# Varying a two-helix minibinder against a cupin protein

The target is a cupin domain-containing protein from Bacillota, possibly a single domain of it.

Target sequence: MNENRELDGIHFLFPVGEKTPAKSQKSFTGGDVYHFMFIPHESKLNCPLGNVTYTPGSRNSWHAHPGLQVLLITYGRGWYQEEGKEPRELHAGDYVVVEPGVRHWHGAAKDSYMAQLGFVANCPENSTLTYEHVSDEEYNKLP

The site spans strands bearing the target's L49, V70, L72, Y95 and F119, along with loop residues including H11, L13 and F14. The binder has 63 residues and meets it with two helices.

Starting binder: RRRREERERQREEAKRTLRFVIRVKRDLLKRLDDEGDDEGRRIVDELFDELERQVEDIIRRYQ

Here is the predicted structure of the unmutated complex.
Amino acid sequence: MNENRELDGIHFLFPVGEKTPAKSQKSFTGGDVYHFMFIPHESKLNCPLGNVTYTPGSRNSWHAHPGLQVLLITYGRGWYQEEGKEPRELHAGDYVVVEPGVRHWHGAAKDSYMAQLGFVANCPENSTLTYEHVSDEEYNKLP
Amino acid sequence: RRRREERERQREEAKRTLRFVIRVKRDLLKRLDDEGDDEGRRIVDELFDELERQVEDIIRRYQ
């Protein structure tokens, strides 16, 4: 199991884990994203729980889950936005609760890493709806 | 000496993170209880118990 906590000279509190494979990058854009799962998607619980580390500029595509998603920001600075709402800046010590079915994205700021602990309550395998990337044009409007 | 100082900083960061996790757990469980969502409350409670265990393990590693 890869429990390395070092990335680009930064020591993270939780394991950084594995880089998202290039062939599976439909869910992310703008840079590398790393995942270390404590409870994997394949578990009988259907409640994945893990640590996600975003490099500067990297972010999720717009997406929605069938269950409640909770994000606890543990490092750095980033963004969270629900469809139709203004982006919300995130810092270590902030948390986010995403209601079931809400289209949203989250990721690092362009000048900072962001690390988050997160889970989705009720996320059977392949149940996440993934939409378009957050374009560089829209993303670069953020500070 | 620098290694010891780094380990102590990481241990303190882990302790701060544990307090953060516990605070969020408390907030969420109260909200779900107020909403009458018993199943959601059970799931969140179990997932936060696992998060707490992970952070507590980290604290022990940096002792």

All structures and binding effects here are computed predictions, not measurements. Each variant is made from, and compared with, the best so far, called the working design.

## E13Q and D27E

Problem: What do E13Q and D27E do together in helix 1?

Solution: They bring a large predicted loss. Binder E13 rests against target L13, and D27 hydrogen-bonds to target Y95. The variant cannot be placed reliably, so its contacts are unknown and neither change can be singled out.

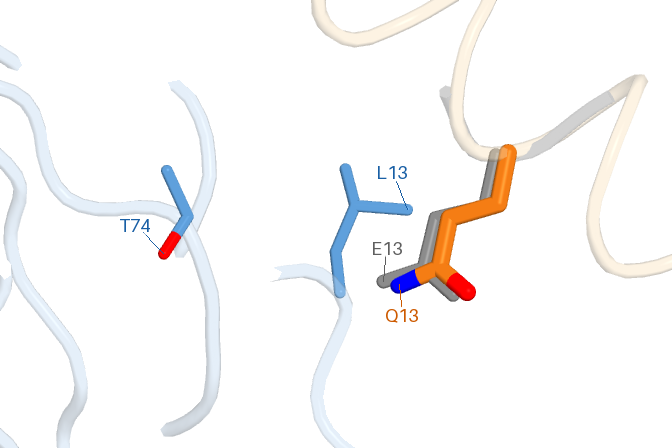
E13Q near target L13 and T74, with the old side chain gray, the new one orange and target residues blue. The close-ups each come from a single predicted structure, whose polar contacts are dashed; the text counts only contacts that most of the models share.

## T17V

Problem: How does T17V, in helix 1, fare?

Solution: Predicted binding is about the same. Valine, shaped like threonine, keeps the contacts with target L13 and F14, suggesting that the hydroxyl is dispensable. T17 stays.

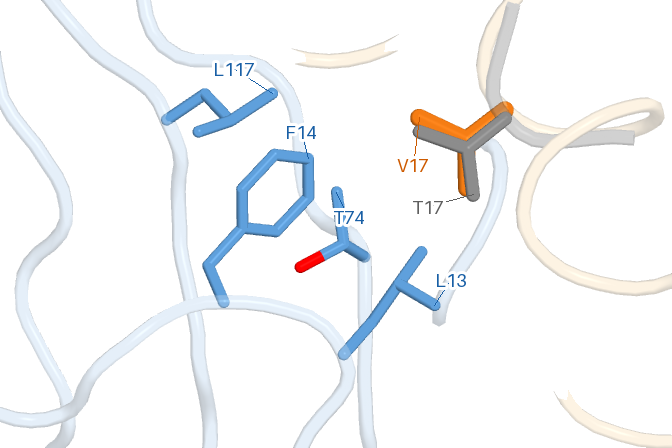
T17V with target L13, F14, T74 and L117.

## V24A

Problem: What follows from V24A in helix 1?

Solution: The modelled interaction gets weaker. Valine touches target L72 and Y95, whereas alanine reaches only Y95, probably leaving a hydrophobic space underfilled. Binder L28 also loses target V70, although L51 gains F119.

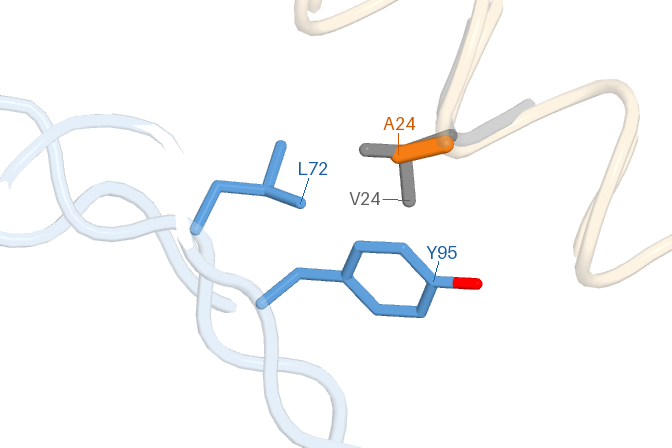
V24A with target L72 and Y95.

## R31W and R61Q

Problem: How do R31W in helix 1 and R61Q in helix 2 combine?

Solution: The variant underperforms in silico. Binder R31 only grazes target V97 and E99, while tryptophan lies against L68 and E99. Glutamine at 61 gives up a salt bridge to target E3, but replaces a like-charge encounter with R5 by a hydrogen bond. These contacts do not reveal which change costs more.

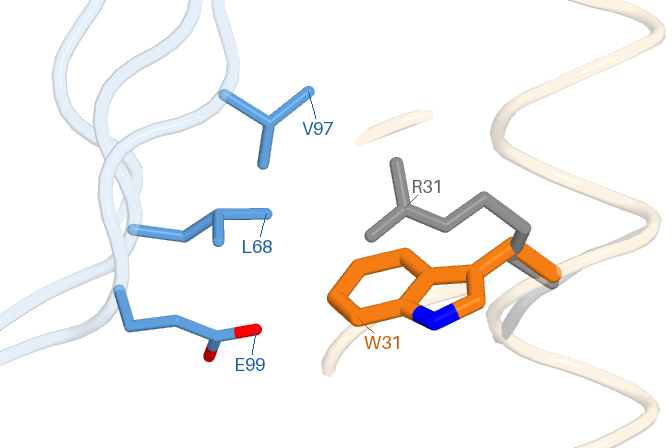
R31W with target L68, V97 and E99.

## R61E

Problem: What does the charge reversal R61E do?

Solution: The modelled interaction is essentially unchanged. Arginine pairs with target E3 and sits near the positive R5; glutamate pairs with R5 instead. With both charges nearby, either sign seems acceptable. R61 stays.

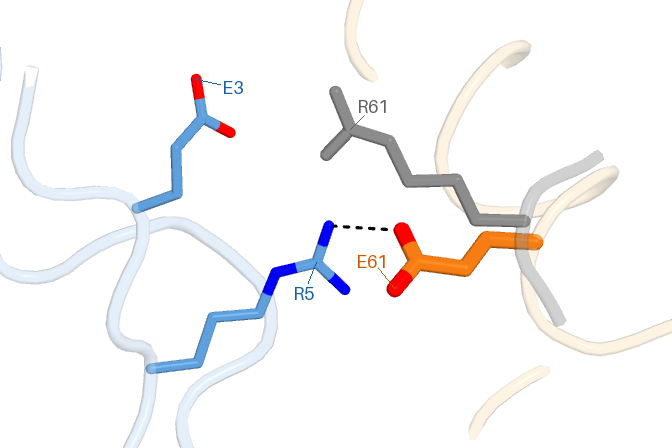
R61E with target E3 and R5.

## V24M

Problem: How does V24M compare with the working design?

Solution: It is predicted to bind far more weakly. No dependable placement emerges, but the longer methionine may overfill valine's space against target L72 and Y95. Since alanine also loses, the fit here appears narrow.

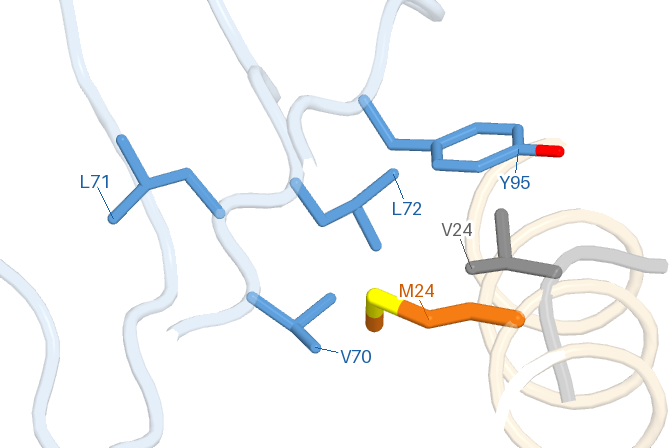
V24M with target V70, L71, L72 and Y95.

## A14K and L51V

Problem: What comes of A14K in helix 1 with L51V in helix 2?

Solution: The predicted loss is large, and the variant's position is uncertain. Binder A14 touches target L13, and L51 nestles against L49 and L117. Lysine may crowd a nonpolar contact, valine may fall short, or both.

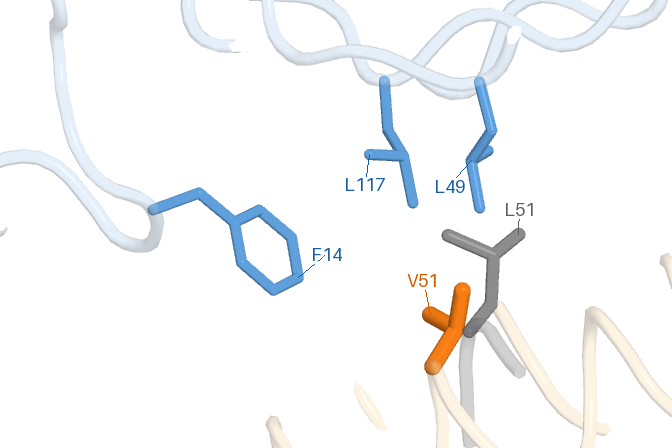
L51V with target F14, L49 and L117.

## F20K and L47W

Problem: What is the effect of F20K in helix 1 with L47W in helix 2?

Solution: The modelled interaction gets much weaker, with no trustworthy arrangement of the complex. Binder F20 covers target L72, G93, D94 and Y95, while L47 meets C47 and F119. Lysine removes a broad aromatic surface and tryptophan adds bulk; either could be responsible.

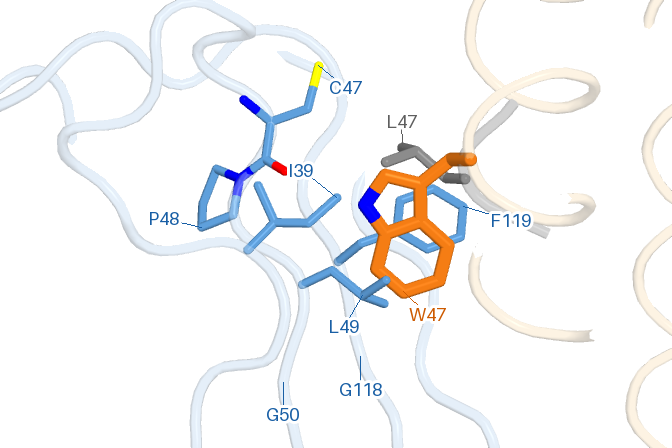
L47W, laid onto the earlier design's pose, with target residues including C47, L49 and F119.

## T17E

Problem: What happens with T17E?

Solution: The variant underperforms badly in silico and cannot be positioned with confidence. Threonine sits against target L13 and F14, where valine also fits. Glutamate probably forces a longer, charged side chain into these nonpolar surroundings.

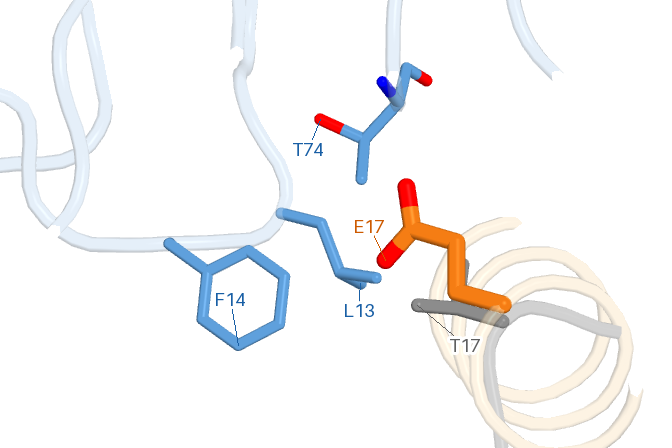
T17E, laid onto the earlier design's pose, with target L13, F14 and T74.

## R31Y

Problem: How does R31Y fare alone?

Solution: It gives a predicted loss. Tyrosine hydrogen-bonds to target E99, which arginine only brushes, while binder R61 loses its salt bridge to target E3. Both variants with an aromatic at 31 lose, perhaps because a positive charge near E99 helps even without close contact.

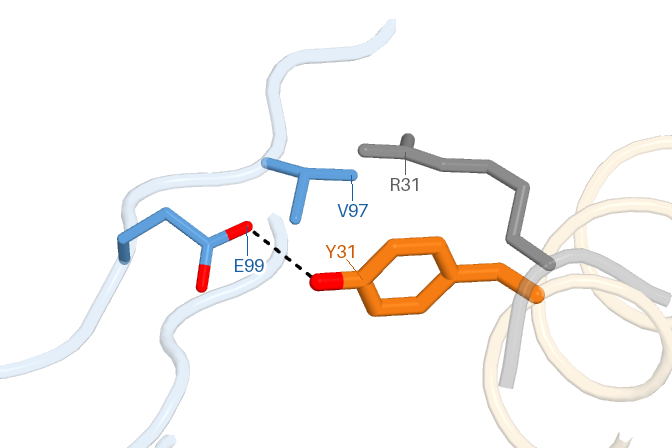
R31Y with target V97 and E99.

## V55T

Problem: What does V55T do in helix 2?

Solution: The variant is predicted to bind more tightly. Threonine keeps valine's contact with target F14. Elsewhere, binder L51 gains target F119 and R61 loses its bridge to E3. The helix may settle differently, but the contacts give no clear explanation. V55T enters the working design.

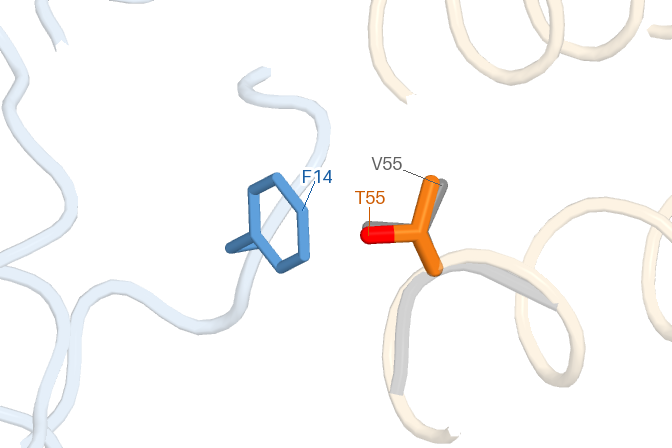
V55T with target F14.

## Q10M and L28V

Problem: How do Q10M and L28V act together in helix 1?

Solution: They yield a predicted gain. Methionine keeps glutamine's contact with target H11 and adds L13, a natural partner for a nonpolar chain. Valine retains V70 but gives up leucine's contacts with L68 and V97. Binder D27 now leans on target Y95 and R31 on V97, although E35 approaches the like-charged E99. Neither change can be credited alone, and both are carried forward.

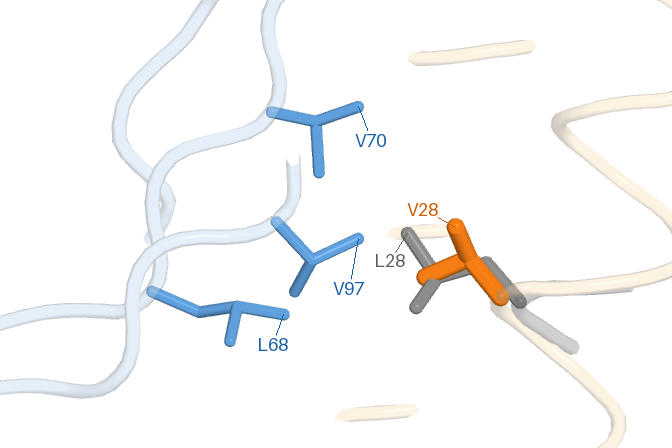
L28V with target L68, V70 and V97.

## R2L

Problem: What does R2L do at the start of helix 1?

Solution: Predicted binding holds level. Neither arginine nor leucine makes lasting contact with the target, which probably explains the indifference. R2 stays.

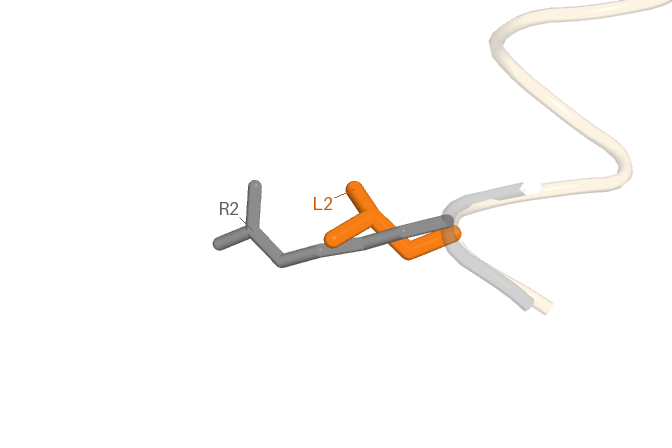
R2L, with no target residue close enough to draw.

## D27V and I43L

Problem: What results from D27V in helix 1 with I43L in helix 2?

Solution: The variant performs about equally in silico. Valine still touches target Y95 but cannot make aspartate's hydrogen bond. Leucine keeps isoleucine's contact with target A121 and adds L45 and C47, while binder F48 loses L72. The effects may cancel, or each may be small. Neither change is kept.

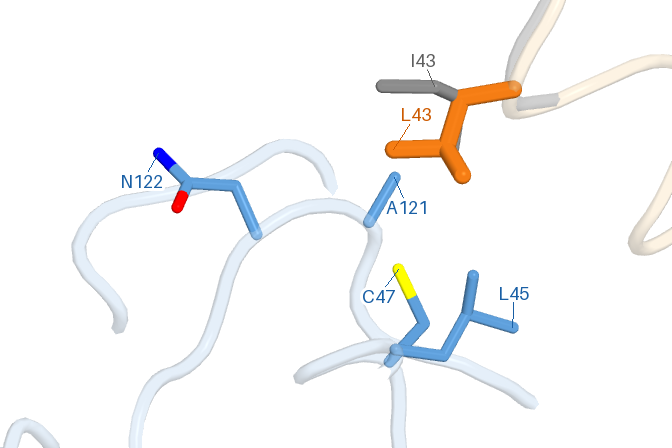
I43L with target L45, C47, A121 and N122.

## V28I

Problem: How does V28I compare?

Solution: There is no clear predicted gain or loss. Isoleucine keeps valine's contact with target V70 and reaches V97, while binder D27 no longer leans on Y95. The position seems to accept either branched side chain. V28 stays.

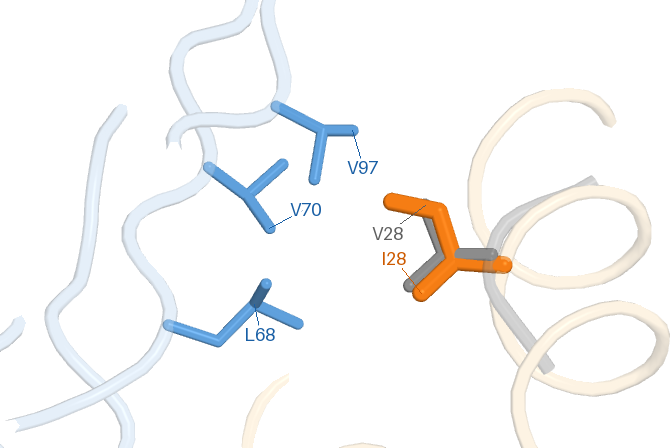
V28I with target L68, V70 and V97.

## G40N

Problem: What follows from G40N in helix 2?

Solution: The modelled interaction stays much as it is. Glycine has no stable target contact, whereas asparagine hydrogen-bonds to target N122. Binder F20 also gains target I73, and L32 gains L68. The new bond may merely replace one to water. G40 stays.

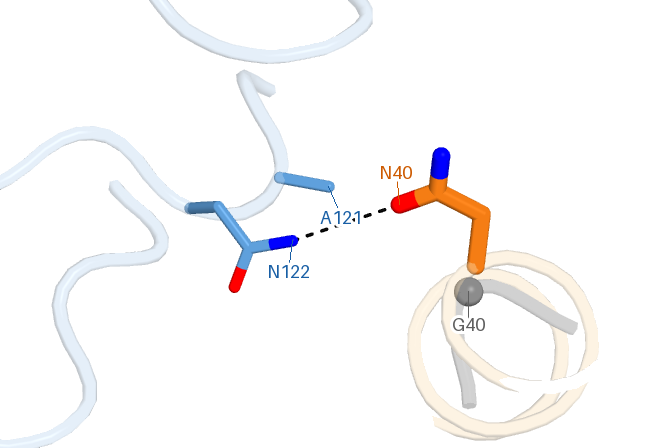
G40N with target A121 and N122.

## What this target wants

The best design carries Q10M, L28V and V55T. It outperforms the start in silico, and its interface is predicted with confidence.

Final binder: RRRREERERMREEAKRTLRFVIRVKRDVLKRLDDEGDDEGRRIVDELFDELERQTEDIIRRYQ

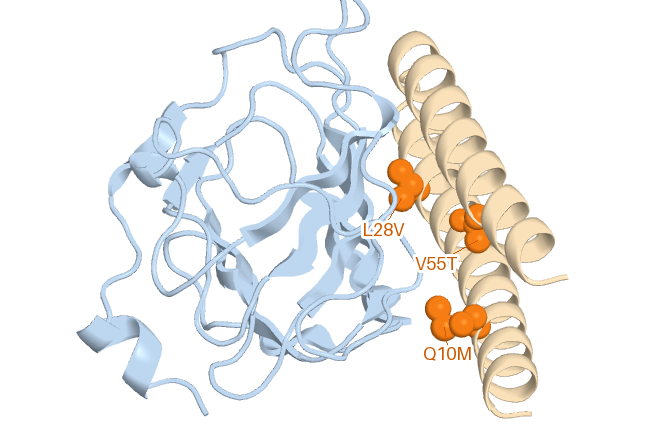
The final complex, with the target pale blue, the binder pale orange and side chains that differ from the start as orange spheres.

The predictions favor a closely fitted, mostly hydrophobic face. On binder helix 1, F20, V21 and V24 cover target L72, with F20 and V24 also meeting Y95. Position 24 prefers valine to alanine or methionine. Position 17 suits a small, uncharged, branched residue against target L13 and F14. Methionine at 10 is favored together with valine at 28, where isoleucine does about as well.

On binder helix 2, V44, L47, F48 and L51 supply nonpolar contacts around target F119, and threonine is preferred to valine at 55, beside target F14. The support for keeping A14, F20, L47 and L51 comes from their contacts and from paired changes only.

The predictions argue against glutamate at binder position 17, replacing R31 with an aromatic, and combining E13Q with D27E. Positions 2, 40 and 61 appear more forgiving, and an added hydrogen bond or a switched salt bridge does not by itself ensure a predicted gain.